The target is a Sel1 repeat family protein from Brevibacillus fluminis.

Target sequence: MYREGWGVKRDYAKAIELFEQSGDDHALSNLGYMYQTGQGVKQDSEKAYFYYIQAAEKGDNNAQYNIAMVFLSGQGMERNLDLAEHYLKAATAQGNEEAAVILTELRKYTCQPSYLSMLRVRAQITPAQRVLLQAFRDL

Starting minibinder: HKLPLPAILARVVFARSYVRKRRGSLSRAQLEEIIVALKELLRQAEAETDPRKAAEKADIIRQTRSLIREVRRLMQ

Every structure described here was modelled, and every binding outcome is a prediction drawn from those models, not a measurement.

## Candidate 1: H1N+A10L

H1N+A10L brought a large predicted loss against the starting design, which remained the incumbent. Binder His1, in a loop, had no lasting contact, while Ala10 in helix 1 sat against target Phe71 and Leu83. The candidate could not be placed reliably on the target. Leucine suits such hydrophobic neighbours chemically, so the likelier problem was its size.

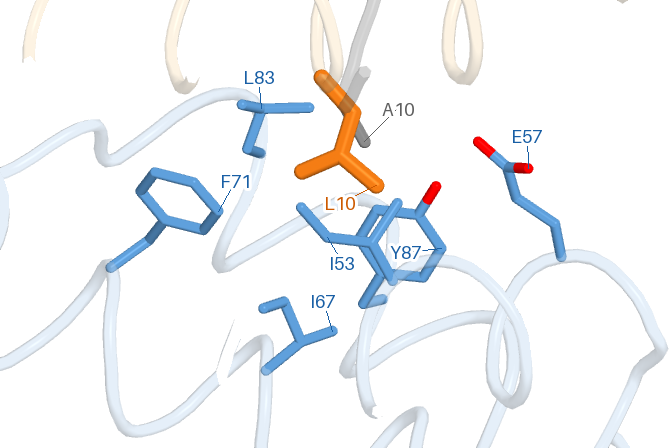
A10L near target Ile53, Phe71 and Leu83, with the old side chain in gray, the new one in orange and target residues in blue. In every panel, a dashed line is a polar contact in that particular model; the text follows the consensus of the predictions, so the two can differ.

## Candidate 2: A7I+R11F

With A7I+R11F, both in helix 1, the modelled interaction got much weaker. Binder Ala7 had rested on target Glu57, and binder Arg11 had formed a salt bridge to that glutamate and a hydrogen bond to the backbone of target Leu18. Phenylalanine can supply neither bond, which may be why no convincing complex emerged.

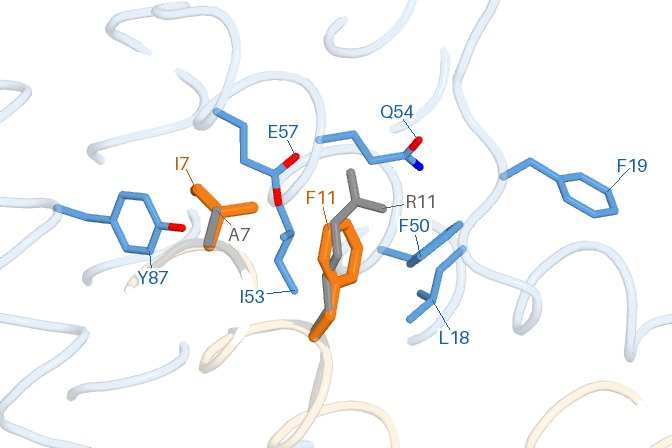
A7I+R11F laid onto the incumbent's pose, near target Leu18, Phe50 and Glu57.

## Candidate 3: Q30F+A37I

The helix 2 swaps Q30F+A37I were predicted to be very damaging. Binder Gln30 had leaned on target Ala13, whereas binder Ala37 had no regular partner. The new binding geometry was uncertain, and the modest contact at stake does not explain so large a loss.

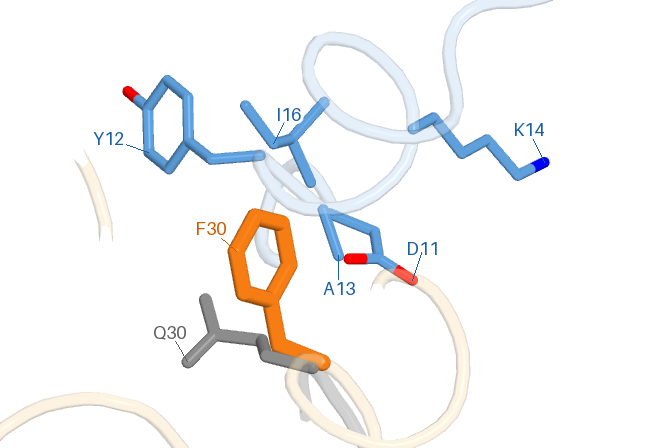
Q30F superimposed on the incumbent's pose, beside target Tyr12, Ala13 and Lys14.

## Candidate 4: Y18E+R22M

Y18E+R22M gave a predicted loss. Both helix 1 positions lay near target Glu46, which binder Tyr18 had grazed and binder Arg22 had held in a salt bridge. Met22 kept no steady contact, and Glu18 pressed its negative charge against that of Glu46. Binder Lys21 also came to lie against the glutamate, but probably could not offset the trade of attraction for repulsion.

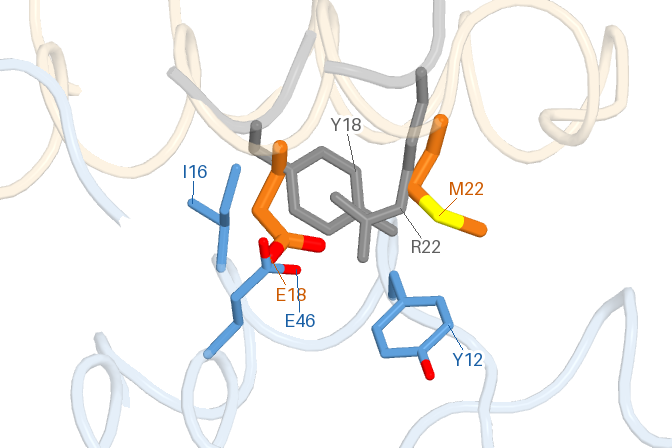
Y18E+R22M with target Tyr12, Ile16 and Glu46.

## Candidate 5: L9W+R16S

L9W+R16S was predicted to be strongly harmful. In helix 1, binder Leu9 had touched target Leu83, and Trp9 spread over target Asn80, Asp82 and Leu83. Binder Ser16, however, offered nothing in place of Arg16's salt bridge to target Glu78.

The binder also shifted, so that its Ala10 left target Leu83 and its Ser17 lost a hydrogen bond to the Glu78 backbone. Either the bulky ring or the missing charge could have caused the move.

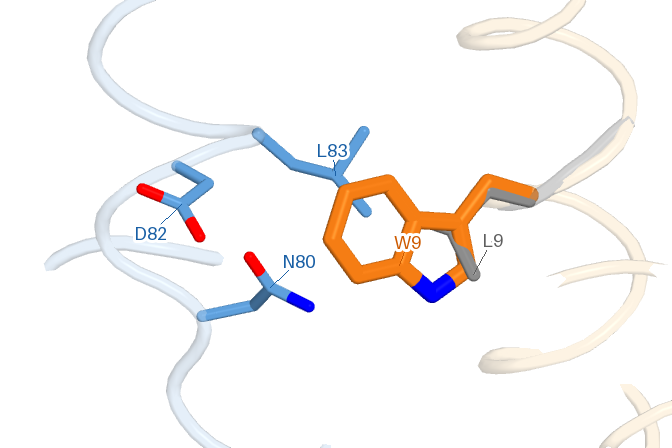
L9W alongside target Asn80, Asp82 and Leu83.

## Candidate 6: A10K+I34M

A large predicted loss followed A10K+I34M, and the binder's placement became unreliable. Its Ile34, in helix 2, had made no consistent contact, so suspicion falls on position 10. Lysine would bring a long, charged side chain to the spot where alanine had nestled against target Phe71 and Leu83.

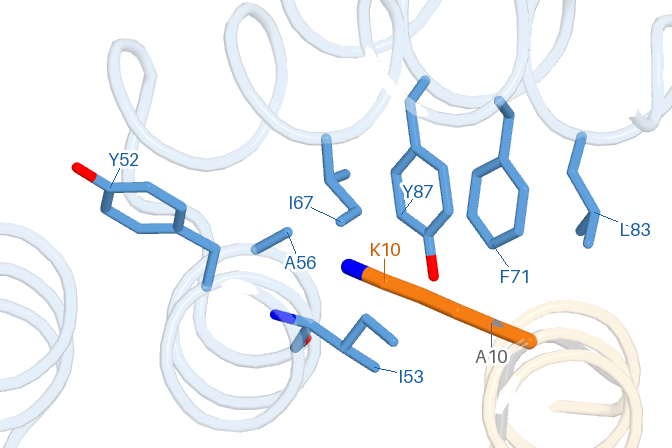
A10K laid onto the incumbent's pose, among target Ile53, Phe71, Leu83 and Tyr87.

## Candidate 7: A10I+F14R

A10I+F14R made the modelled interaction far weaker. Binder Phe14, a helical turn from Ala10, had lain against target Glu46, Phe50, Ile53 and Met77. No dependable arrangement was found after the swaps. Arginine is probably a poor match for that mostly hydrophobic patch, even with a glutamate nearby, and the branched Ile10 may have added crowding.

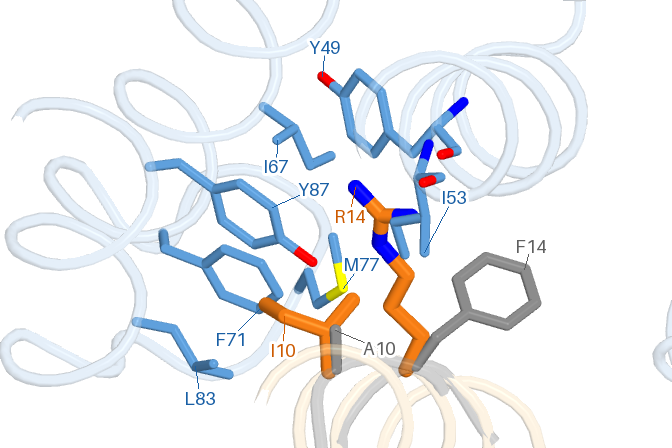
A10I+F14R overlaid on the incumbent's pose, with target Tyr49, Ile53, Phe71 and Met77.

## Candidate 8: V13N+A15L

V13N+A15L, in helix 1, was predicted to be highly damaging. Binder Val13 had fitted against target Phe71, Met77 and Leu83, while binder Ala15 had no stable contact. The new complex was too uncertain to read, but burying asparagine's polar amide among those nonpolar side chains would plausibly be costly.

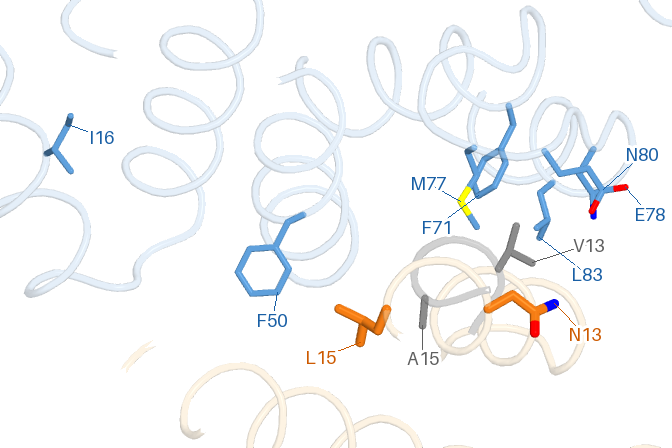
V13N+A15L with target Phe50, Phe71, Met77 and Leu83.

## Candidate 9: A10Q+R22Y

For A10Q+R22Y, the result was a steep predicted loss, with no clear binding position. Glutamine enlarged the binder's small Ala10 beside target Phe71 and Leu83, and tyrosine removed the charge that had paired binder Arg22 with target Glu46. Either change might have been enough.

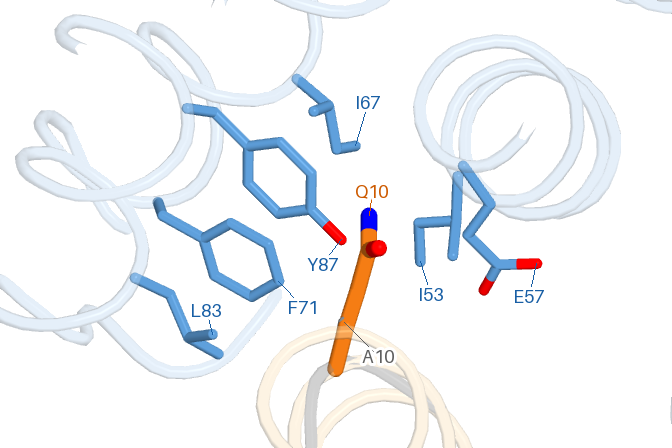
A10Q placed on the incumbent's pose, near target Ile53, Phe71 and Leu83.

## Candidate 10: L9E+F14W

L9E+F14W produced a predicted gain and became the incumbent, so both swaps were carried forward. Binder Trp14 kept phenylalanine's contacts with target Glu46, Phe50, Ile53 and Met77, reached target Ile16 and Tyr49, and hydrogen bonded to the Glu46 backbone. Tryptophan seems well suited here because it combines a broader aromatic face with a ring NH that can donate such a bond.

Binder Glu9 still lay against target Leu83, as leucine had, and added a hydrogen bond to target Asn80. Meanwhile, binder Ala10 lost touch with Leu83. Both swaps made new contacts, so neither can claim the gain alone.

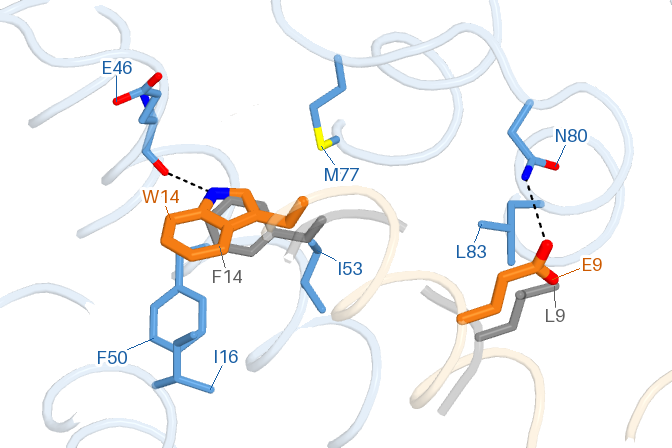
L9E+F14W with target Glu46, Phe50, Ile53, Met77, Asn80 and Leu83.

## Candidate 11: P6R+R11A

Against the new incumbent, P6R+R11A was predicted to be very harmful. In helix 1, binder Pro6 had rested on target His86, and binder Arg11 had paired with target Glu57. The candidate found no trustworthy fit. As in candidate 2, removing that salt bridge is a plausible cause, though replacing the compact proline may also have mattered.

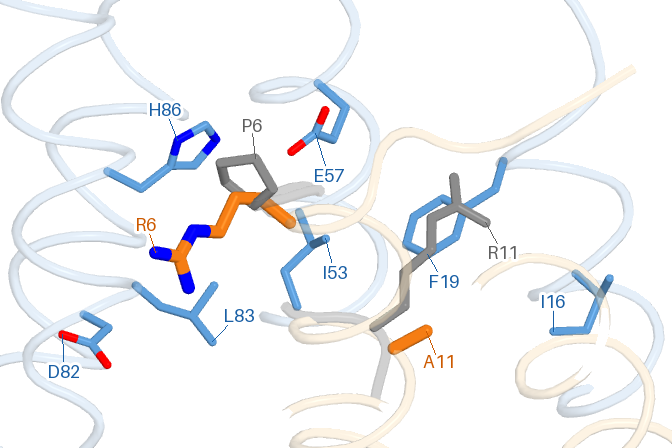
P6R+R11A near target Glu57, Leu83 and His86.

## Candidate 12: R11W+V13R

The modelled interaction weakened sharply with R11W+V13R, leaving the binder's position unresolved. Tryptophan could not maintain Arg11's salt bridge to target Glu57, and arginine put a long, charged group where binder Val13 had met target Phe71. The net charge was unchanged, but each position had apparently received the chemistry better suited to the other.

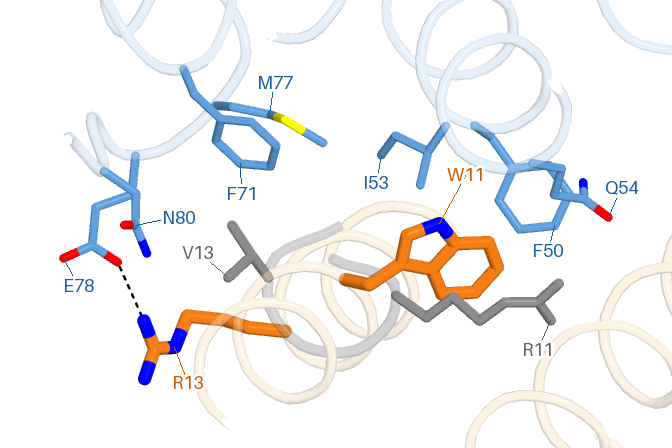
R11W+V13R with target Phe50, Ile53, Phe71 and Met77.

## Candidate 13: W14H+I34L

W14H+I34L led to a heavy predicted loss and no credible complex. Binder Ile34 had no persistent target contact, and leucine was a conservative replacement, which points toward position 14. Histidine has an aromatic ring and an NH, but is probably too small and polar to cover target Tyr49, Phe50, Ile53 and Met77 as Trp14 had.

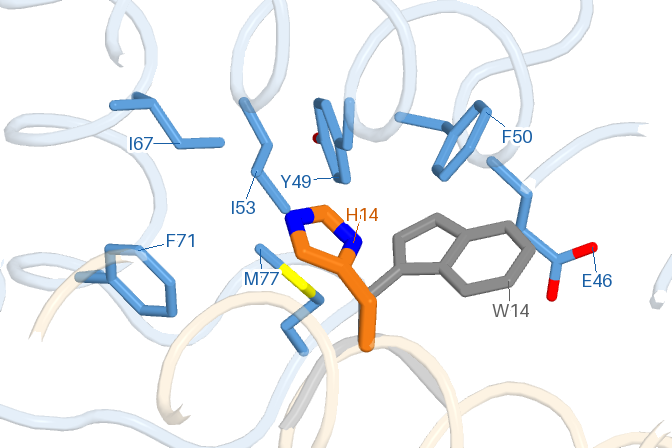
W14H laid onto the incumbent's pose, among target Glu46, Tyr49, Phe50, Ile53 and Met77.

## Candidate 14: A7I+E33L

A7I+E33L was predicted to be severely damaging. Binder Ala7 had touched target Glu57, and binder Glu33, in helix 2, had touched target Ala13. What their hydrophobic replacements contacted could not be established. A7I had now appeared in two large predicted losses, hinting at little room beside Glu57, although it had company both times.

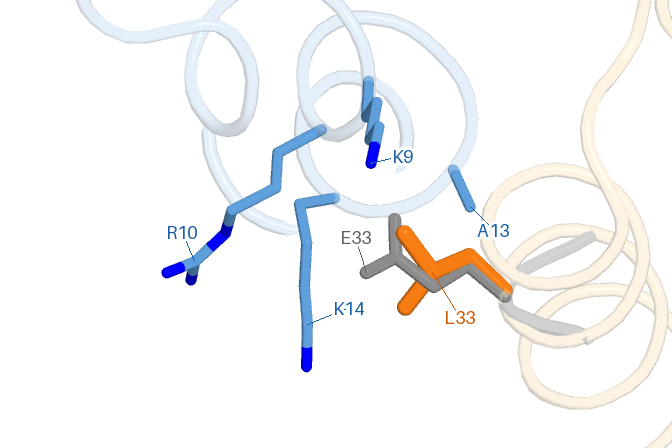
E33L superimposed on the incumbent's pose, near target Lys9, Arg10, Ala13 and Lys14.

## Candidate 15: R22E+E33G

R22E+E33G left the modelled interaction much weaker. Binder Arg22's salt bridge to target Glu46 vanished, and Glu22 found no steady partner, as might be expected near another acid. Binder Gly33 only brushed target Tyr12 and Ala15, where Glu33 had rested on target Ala13. Glycine may also have loosened helix 2.

The binder moved, bringing its Tyr18 and Lys21 against Glu46 and breaking Lys21's hydrogen bond to the backbone of target Gly76.

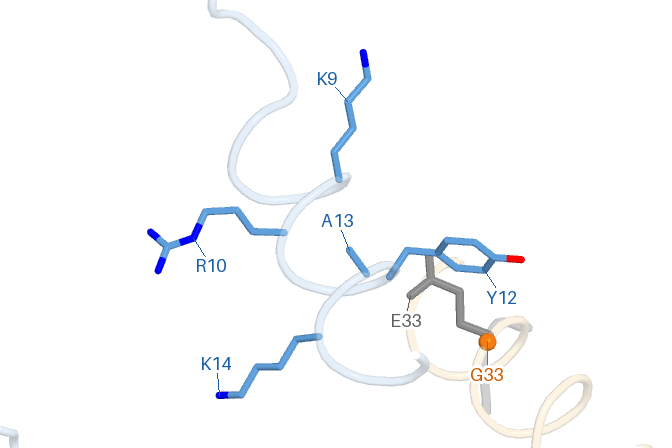
E33G with target Lys9, Tyr12 and Ala13.

## Candidate 16: A10F+Q30M

A10F+Q30M resulted in a large predicted loss. In the incumbent, binder Ala10 sat against target Ile53 and Phe71, and binder Gln30 against target Lys9. The candidate had no well-defined position on the target. An aromatic ring might look attractive next to Phe71, but a space that fits a methyl group probably could not take it.

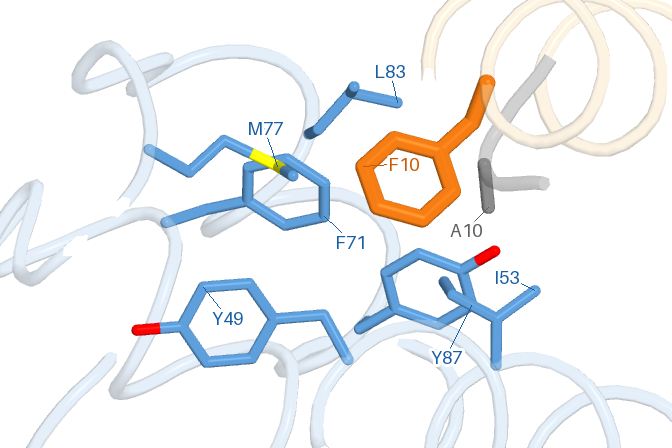
A10F among target Ile53, Phe71, Met77 and Tyr87.

## Candidate 17: R16N+E40D

R16N+E40D was predicted to be harmful. Binder Arg16 had lain along target Glu78 and formed a salt bridge with it, whereas the shorter, neutral Asn16 hardly reached it. Binder Ser17 switched its hydrogen bond from the backbone of Glu78 to that of target Gly76. In helix 2, Asp40 gave up only Glu40's glancing contact with target Glu17, so the lost salt bridge seems the likelier cause.

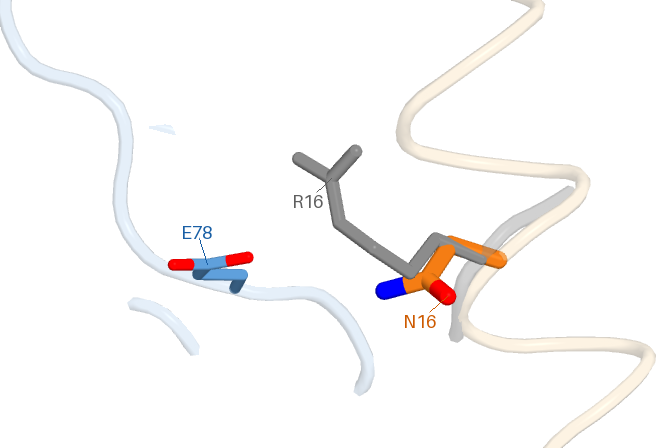
R16N beside target Glu78.

## Candidate 18: Y18R+R22H

With Y18R+R22H the modelled interaction got stronger, and both swaps joined L9E+F14W in the incumbent. Binder Tyr18 had been resting on target Tyr12, but Arg18 lay against target Glu46 and formed a salt bridge to it. Binder His22 replaced Arg22's bridge with a hydrogen bond and close packing against the same glutamate.

Elsewhere, binder Ala10 gained contact with target Tyr87, while binder Lys21 lost its salt bridge to Glu46 and its hydrogen bond to the target's Gly76 backbone. Moving the positive charge back one helical turn, while keeping a polar partner at 22, may have engaged Glu46 more snugly. Neither swap was tested alone.

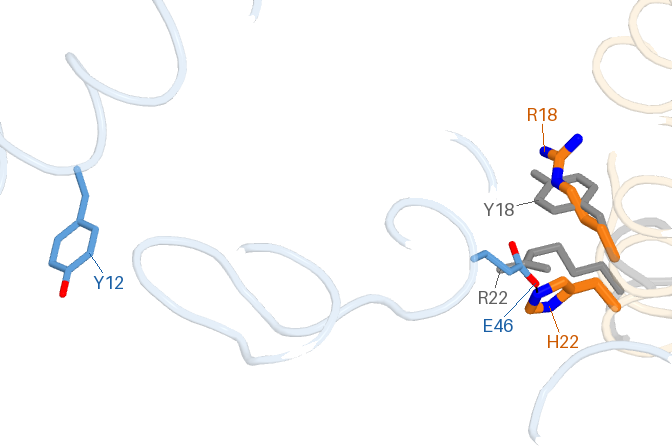
Y18R+R22H with target Tyr12 and Glu46.

## Candidate 19: P6N+A10Y

P6N+A10Y was predicted to be very damaging, and the incumbent stayed. Binder Pro6 had met target His86, and binder Ala10 had been tucked against target Ile53, Phe71 and Tyr87. The new contacts could not be trusted, but tyrosine plausibly overfilled that space, in keeping with every other enlargement of Ala10.

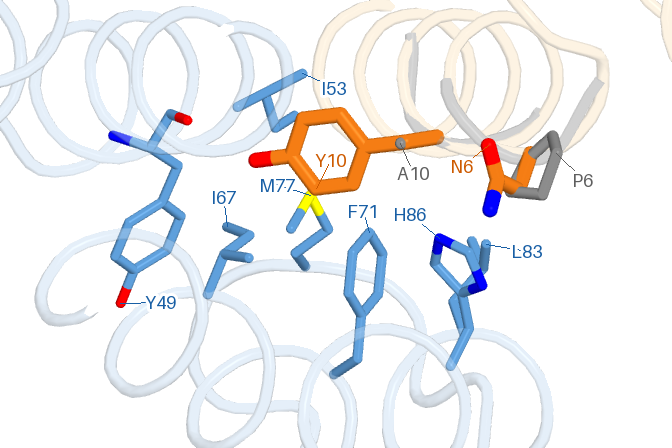
P6N+A10Y overlaid on the incumbent's pose, near target Ile53, Phe71 and His86.

## What this target wants from a binder

The best design overall was candidate 18, carrying L9E+F14W+Y18R+R22H. It showed a large predicted gain over the start, and its interface was modelled with confidence.

Final minibinder: HKLPLPAIEARVVWARSRVRKHRGSLSRAQLEEIIVALKELLRQAEAETDPRKAAEKADIIRQTRSLIREVRRLMQ

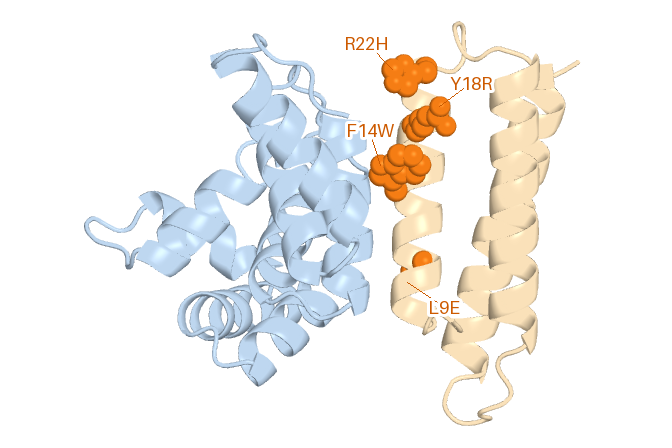
The whole final complex, with the target in pale blue, the binder in pale orange and the side chains changed by L9E+F14W+Y18R+R22H as orange spheres.

Because swaps always came in pairs, preferences at single positions are inferences. The predictions favor an interface carried by binder helix 1, with a hydrophobic centre whose side chains are matched in size to the target. That means a large aromatic at 14, preferably tryptophan, against target Tyr49, Phe50, Ile53 and Met77, and a compact nonpolar residue such as valine at 13 against target Phe71. At 10 it means alanine: every candidate with something larger there, whether aliphatic, aromatic, polar or charged, suffered a large predicted loss.

Around that centre, the predictions favor binder arginines at 11, 16 and 18, facing target Glu57, Glu78 and Glu46 respectively. Hydrogen bonds complete the rim, from binder His22 to Glu46 and from binder Ser17 to the Glu78 backbone. Binder Pro6 and Ala7 seem best kept compact. Position 9 accommodated glutamate against target Leu83, although its hydrogen bond to target Asn80 did not appear in the final model.

The changes to avoid, by these predictions, are added bulk at binder position 10, polar or charged replacements at 13 and 14, acids at 18 or 22 near target Glu46, and removal of the arginines at 11 and 16. No candidate that altered helix 2 gave a predicted gain.